Scientist: How does a binder grip a mostly helical surface where hydrophobic side chains lie among charged and polar ones? That is the problem at this site on a SnoaL-like domain-containing protein from Actinomycetes.

The target sequence is: MSLAGARVRAVDDTLMARQTAHAYVDLLERRDWSGLAALLTDDVVYEMPQTRERIRGKDAFLRFNTEYPGDWHLRPRRVIADGRLAALVLDVRVGVEQQDACVWLEMSEHGLISKIIDYWPEPYDPPQGREHLVERW

The starting minibinder, 87 residues long, is: NKEKFKRLQEQAWELFEAALSELREQYLNDPDFTEEEYEELVEEAIRILLEILATIGALEAAGGTDEQLAAVLEQLREALAAVAGKR

Here is the predicted structure of the unmutated complex.
């Protein structure tokens, strides 16, 4: 493969990763499980580092989402991609509660999502003692 | 039925990869083909693919017929050909 061909491939990978990341969030929000399945490798790995949990396989990942409790909703706030990697910051709403999520997606060489690393922190009260340094909202 | 829709998705990706390969060749062989134009066409092709994959998902949920599945692939083929024809 020429240097020009390799550069074009990297551009293609970046464009695919960015649009696939947006589709991923949209399909989750719509509960479109068949559409979501179309974006995943069969052996996709989903990790939740905060709880030290891992799911291996498309069917297991889809089941996890279909059984996940609560009135959760997702909107993309920021999506960036570089090659076969995408990083997302999501606005999350569970009922009336606003939350944040940070997600990493890794694409296979064929443009399918092969790994998902999901950080979904619970909000917590800011520590005392630094009120003079920050604005709070 | 699950295998049939999985097969359809695989065919959609194959058509997309063939179209993308053609766009790369056009870009690499034509000095007047700008990177901005190339990226716009690739983004359009990706959008078409993702819309078709969503349509396939909807057909699976509704129990789509073989005729509907064939129409989806033809729609994809025509749309991708139109993208390649813009250059």
């Amino acid at each position: 493969m020429s240097l020009a061909g390799a550069r074009v491939r990297a551009v293609d990978d970046t464009l695919m990763a960015r649009q696939t990341a947006h589709a991923y969030v949209d399909l989750l929000e719509r509960r479109d499980w068949s559409g979501l399945a179309a974006l995943l490798t069969d052996d996709v790995v989903y990790e939740m580092p905060q709880t030290r949990e891992r799911i291996r396989g498309k069917d297991a990942f889809l089941r996890f989402n279909t059984e996940y409790p609560g009135d959760w909703h997702l909107r993309p706030r920021r999506v960036i991609a570089d090659g076969r990697l995408a990083a997302l910051v999501l606005d999350v709403r569970v009922g009336v509660e606003q939350q944040d999520a940070c997600v990493w997606l890794e694409m296979s060489e064929h443009g399918l999502i092969s790994k998902i690393i999901d950080y979904w922190p619970e909000p917590y009260d800011p520590p005392q003692g630094r009120e003079h340094l920050v604005e709070r909202w | 039925n699950k295998e049939k829709f999985k097969r359809l998705q695989e065919q959609a990706w194959e058509l997309f990869e063939a179209a993308l390969s053609e766009l790369r060749e056009q870009y690499l062989n034509d000095p007047d083909f700008t990177e901005e134009e190339y990226e716009e066409l690739v983004e359009e092709a990706i959008r078409i693919l993702l819309e078709i994959l969503a349509t396939i998902g909807a057909l699976e949920a509704a129990g789509g017929t073989d005729e509907q599945l064939a129409a989806v692939l033809e729609q994809l083929r025509e749309a991708l050909a139109a993208v390649a024809g813009k250059r």

Colleague: It has to cover the greasy patches without leaving polar groups buried and unpaired, and this binder approaches them with helices 1 and 2. All structures and binding effects here come from computer prediction rather than experiment. Each mutant is compared with the parent, meaning the best design up to that point.

Scientist: Is the R47S mutant going to bind the target worse?

Colleague: No, it is predicted to bind better, and it becomes the parent. At this helix 2 position, arginine and serine both only graze target Q19, while elsewhere binder L28 gains contact with target V8. The local contacts don't explain the improvement.

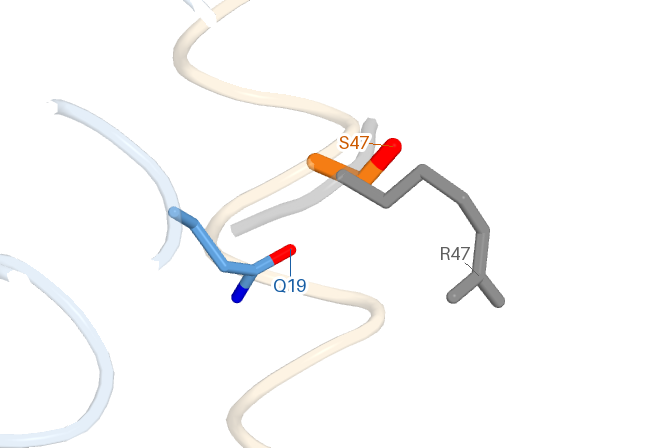
R47S beside target Q19, with the old side chain in gray, the new one in orange and target residues in blue. Throughout, dashed lines are the polar contacts of just the one model drawn; the text goes by what most predictions agree on, which may be fewer bonds.

Scientist: Does L50E reduce how well the binder holds on?

Colleague: Yes, the predicted hold is greatly reduced, so the parent stays. Binder L50, on helix 2, rests against target Q19, whereas the mutant has no reliable docking position. A charge may be costly where leucine was partly shielded from water, though without a pose that is conjecture.

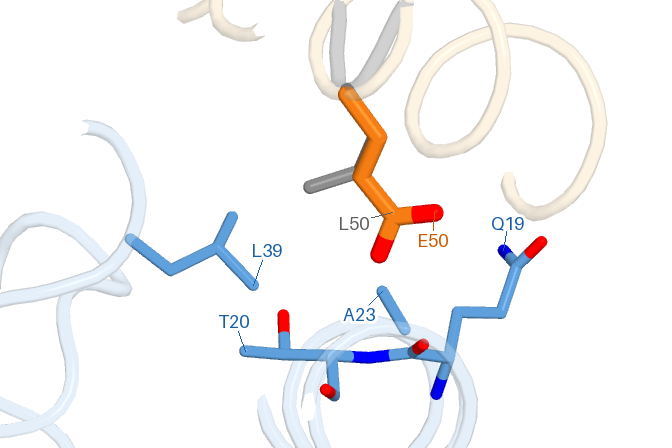
L50E laid onto the parent's pose, with target Q19, T20, A23 and L39.

Scientist: If we swap in I46N, does the binder hold on any differently?

Colleague: Yes, it is expected to lose much of its hold, so isoleucine stays. From helix 2, binder I46 lies across target L15, M16 and Q19. Asparagine adds a hydrogen bond to Q19 but lets go of L15, and binder W13 and E39 lose some packing too. New polar bonding apparently cannot replace that hydrophobic cover.

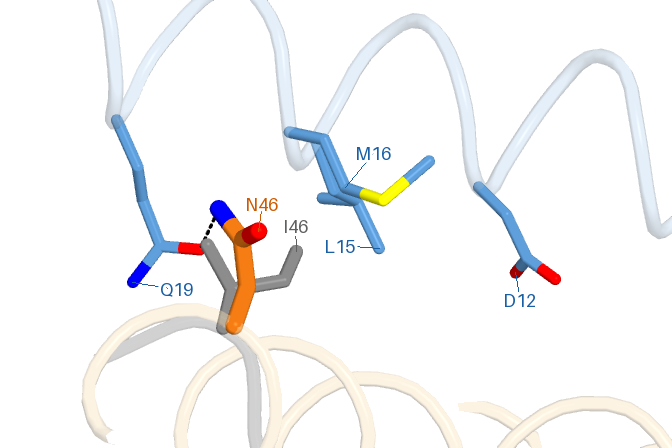
I46N with target D12, L15, M16 and Q19.

Scientist: Does Q9R give better affinity than the parent has?

Colleague: No, predicted affinity is about equal, and the change is left out. Glutamine on helix 1 only brushes target A38, as does arginine, so the longer side chain seems to find nothing extra to hold.

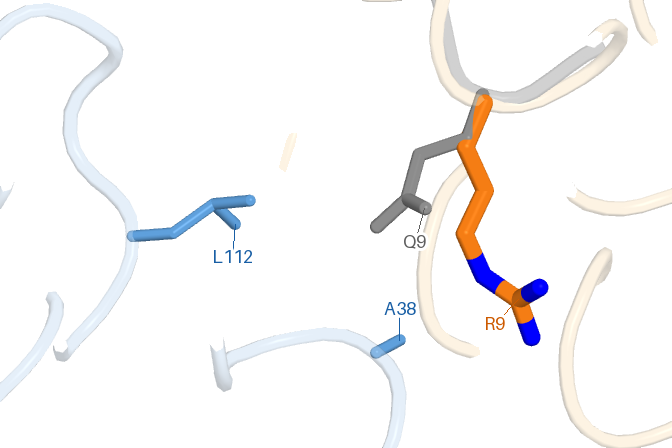
Q9R near target A38 and L112.

Scientist: Will the K6N mutant bind worse?

Colleague: No, about equally in the prediction, so the parent stands. Binder K6, on helix 1, forms a salt bridge with target D42, while asparagine makes no lasting contact. That bridge appears to be worth little, as is common when water competes for both charges.

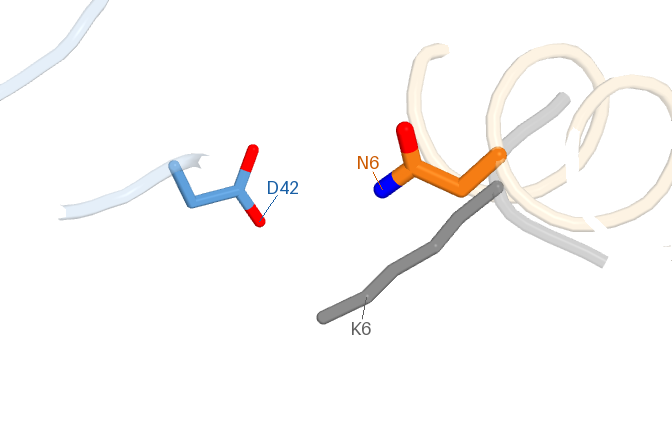
K6N beside target D42.

Scientist: Does R24Q weaken the hold?

Colleague: Yes, the modelled hold is far weaker, and arginine is retained. Binder R24, on helix 1, lies against target V8 and forms a salt bridge with target D12, despite the like charge of target R9 nearby. Glutamine still meets V8 and hydrogen-bonds to D12, which suggests that the charge pairing matters. Binder Y38 also loses its packing against target D12, and binder E43 its backbone hydrogen bond with target Q19.

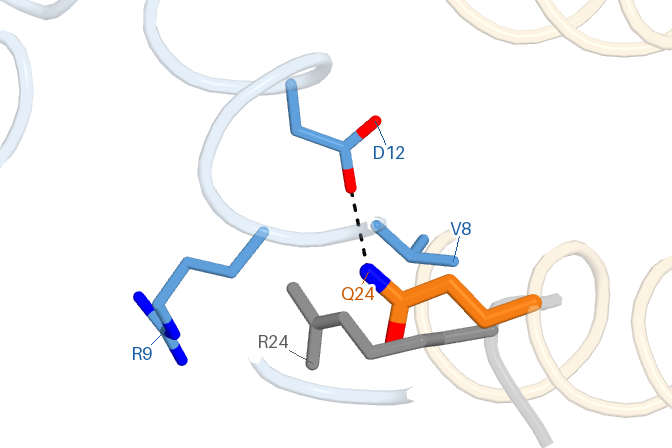
R24Q with target V8, R9 and D12.

Scientist: With R24Y instead, does the binder hold on any differently from the parent?

Colleague: Yes, it loses a great deal of predicted hold, so the parent stays. Tyrosine gives up arginine's contacts with target V8 and D12 and settles on nothing else. The binder shifts, and its Y27 and L28 lose their packing around target V8 and A4. An aromatic ring seems no substitute for a flexible, positive side chain.

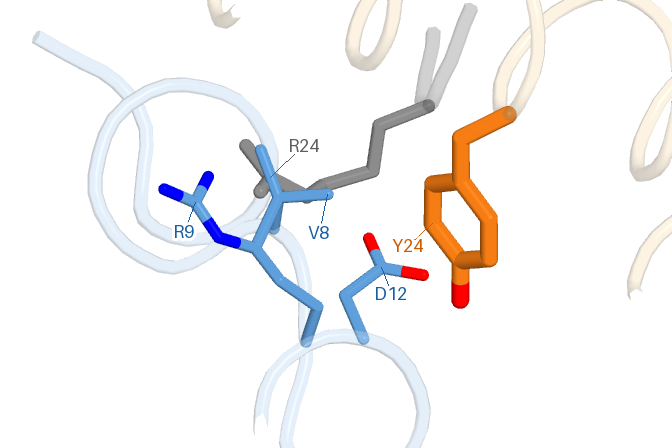
R24Y with target V8, R9 and D12.

Scientist: Does Q9D improve on the parent's affinity?

Colleague: No, computed affinity is far poorer, and glutamine remains. In place of a light touch on target A38, we get a mutant that cannot be placed with confidence. Since arginine is tolerated here, the negative charge may be responsible, but the contacts don't establish that.

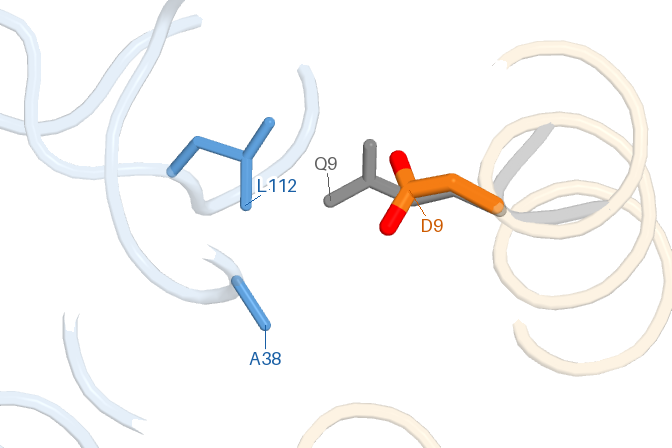
Q9D laid onto the parent's pose, with target A38 and L112.

Scientist: Is the F16Y mutant going to bind worse?

Colleague: No, better by prediction, and it becomes the parent, carrying S47 along. Either ring reaches from helix 1 to target M16, whose flexible, sulfur-containing side chain suits an aromatic partner. Binder G57 gains a backbone hydrogen bond with target S34. The added hydroxyl shows no bond of its own, so the benefit may be indirect.

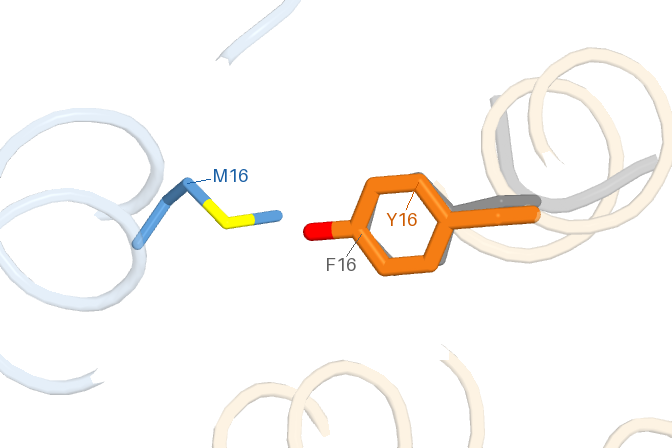
F16Y against target M16.

Scientist: Does L20Y loosen the binder's grip?

Colleague: Yes, the predicted grip is looser, so leucine is kept. Binder L20, on helix 1, only skims target D12, whereas tyrosine presses against target A10, V11 and D12, and the pose shifts. Binder E17 gains a salt bridge with target R7, but binder W13 leaves target H110 and L112, and binder K6 leaves target D42. The larger ring probably makes room for itself at the expense of the overall fit.

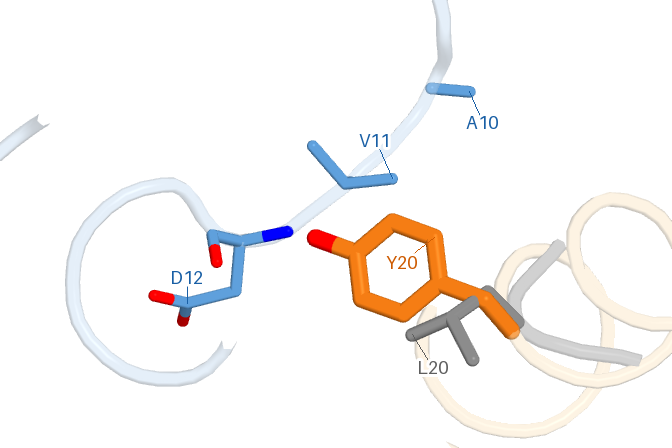
L20Y with target A10, V11 and D12, the parent laid onto the mutant's pose.

Scientist: If we put in L53R, does the hold change?

Colleague: Yes, it is predicted to hold better, and R53 joins S47 and Y16 in the parent. Leucine, on helix 2, scarcely reaches target A38. Arginine lies against target L112 and hydrogen-bonds to the backbone of target H110. Its long stem and polar tip seem to suit this spot enough to outweigh binder W13 losing its packing with target M16, G111 and L112.

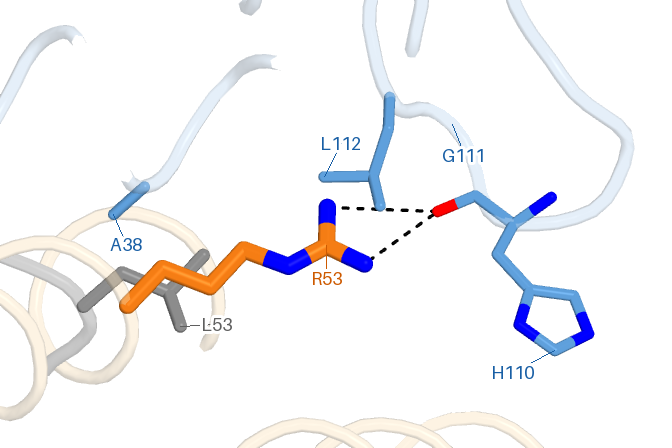
L53R with target A38, H110, G111 and L112.

Scientist: On this parent, does K6N give better affinity?

Colleague: No, expected affinity is about equal, and lysine stays. Here asparagine replaces the salt bridge to target D42 with a hydrogen bond, again suggesting that the charge is dispensable.

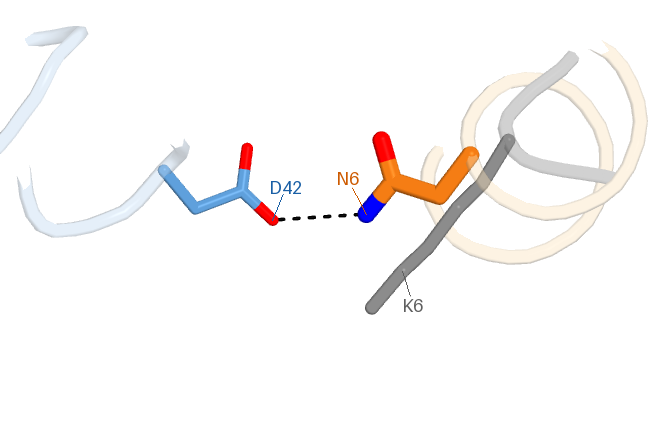
K6N and target D42.

Scientist: Will the L50D mutant bind worse?

Colleague: Yes, it is predicted to bind worse, so it is set aside. Leucine packs against target Q19, which the shorter aspartate hardly reaches, although binder E43 picks up packing there. Both acidic replacements fare poorly, pointing to a preference for a nonpolar side chain.

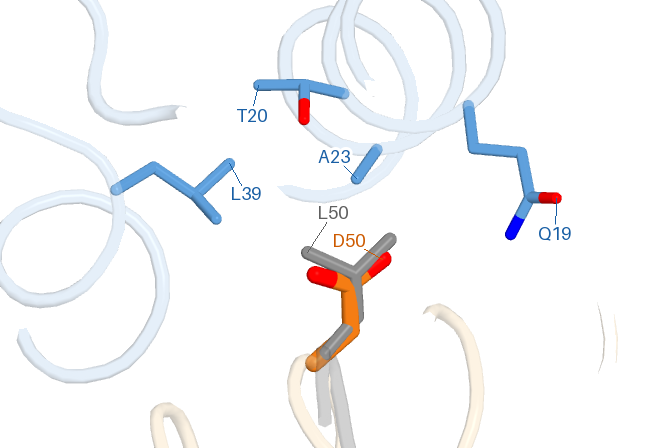
L50D with target Q19, T20, A23 and L39.

Scientist: Does Q9R reduce the hold of the present parent?

Colleague: No, the modelled hold is essentially unaffected, and the parent stands. Glutamine's faint contact with target A38 disappears, as do the salt bridges from binder K2 and K6 to target D59 and D42. Binder S47 gains a backbone hydrogen bond with target Q19. These differences may be minor, or may cancel.

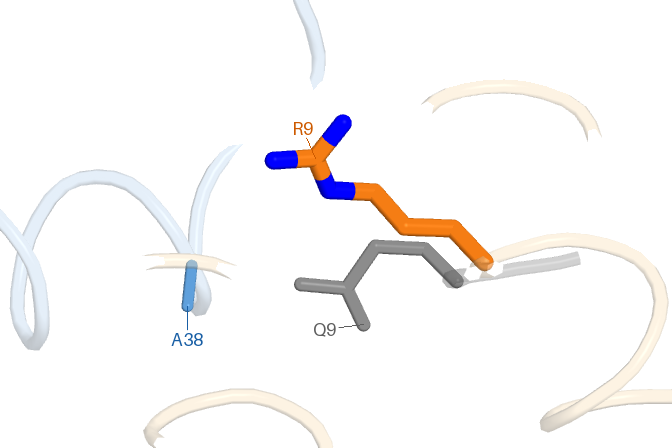
Q9R near target A38.

Scientist: If we swap in L20M, is the hold any different?

Colleague: Not really, the prediction is much as before, so leucine remains. Both side chains just brush target D12. Flexible methionine presumably fits where the rigid tyrosine ring forces a rearrangement.

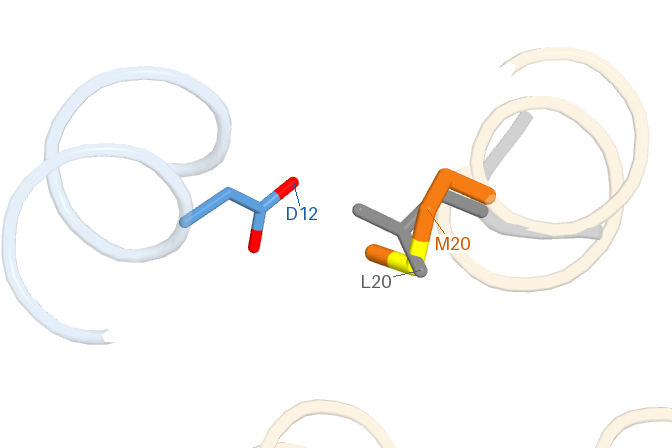
L20M beside target D12.

Scientist: Does E35A raise affinity above the parent's?

Colleague: No, computed affinity is about the same, and the change isn't carried forward. Binder E35, on helix 2, has only glancing contact with target R7 and V11, so alanine probably gives up little by losing it.

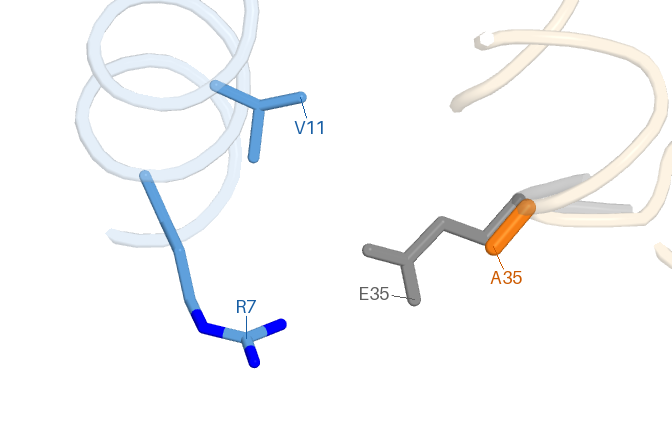
E35A near target R7 and V11.

Scientist: Is the R53V mutant going to bind worse?

Colleague: Yes, far worse in the prediction, so arginine stays. Valine sits against target A38 but loses the backbone bond to target H110 and the packing with target L112. Binder W13 regains target M16 and G111, apparently without compensating. Valine, like leucine, lacks arginine's reach and hydrogen-bonding tip, which could explain why both rank below it.

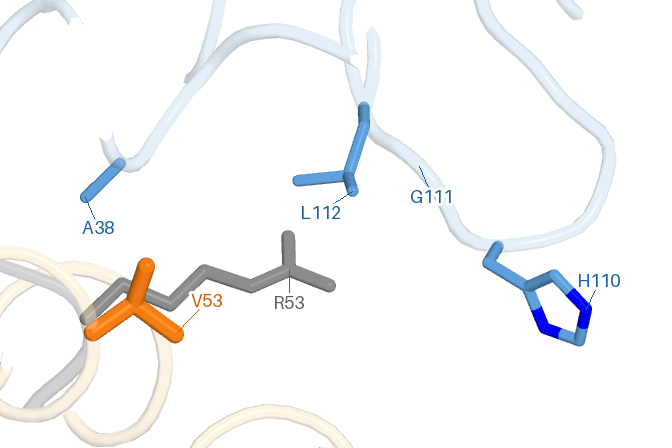
R53V with target A38, H110, G111 and L112.

Scientist: Does K6R lessen the hold?

Colleague: No, the predicted hold is about unchanged, and the parent is kept. Arginine preserves lysine's salt bridge with target D42, consistent with a tolerant position.

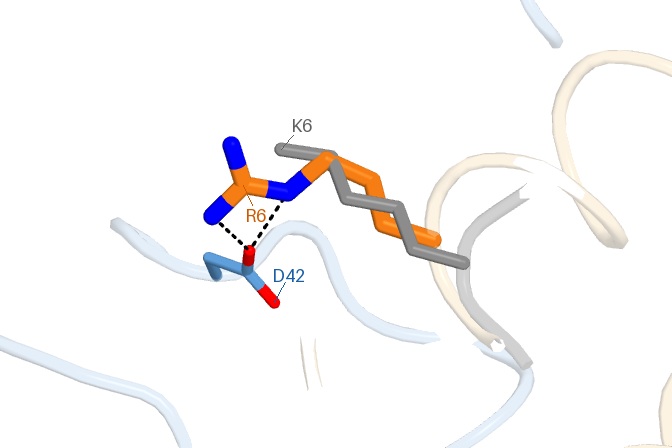
K6R beside target D42.

Scientist: Which design ranks best overall?

Colleague: The one combining F16Y, R47S and L53R. It is predicted to bind far better than the start, with a confidently modelled interface.

Its sequence is: NKEKFKRLQEQAWELYEAALSELREQYLNDPDFTEEEYEELVEEAISILLEIRATIGALEAAGGTDEQLAAVLEQLREALAAVAGKR

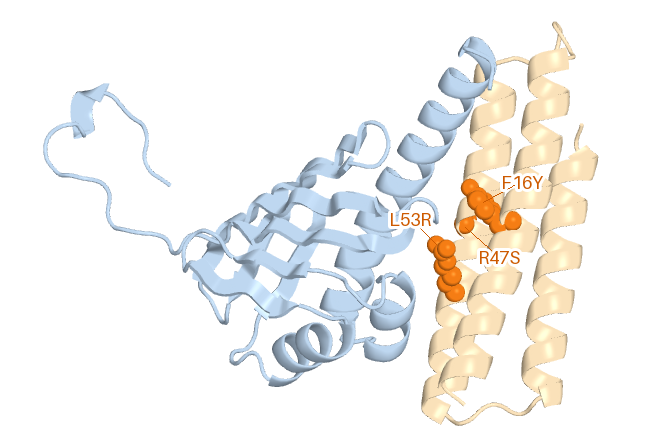
The whole final complex, with the target pale blue, the binder pale orange and the side chains from F16Y, R47S and L53R as orange spheres.

Scientist: So what does this target want from a binder?

Colleague: The predictions favor a hydrophobic middle flanked by long polar side chains. In the middle, binder I46 covers target L15, M16 and Q19, with binder L50 alongside. On one flank, binder R24 pairs its charge with target D12. On the other, binder R53 reaches target L112 and the backbone of H110. Tyrosine at binder position 16 and serine at 47 are favored too, for less evident reasons. Binder Y27, Y38, E39, V42 and E43 add packing along the target helix from V8 to L15, though no mutant tests them.

The predictions argue against acidic residues at binder positions 50 and 9, asparagine at 46, neutral replacements at 24, a bulky ring at 20 and a short hydrophobic side chain at 53. They are largely indifferent to the changes at 6 and 35, and to arginine at 9 or methionine at 20. Salt bridges therefore need judging individually: the one to target D42 appears expendable, while the one to target D12 is worth preserving.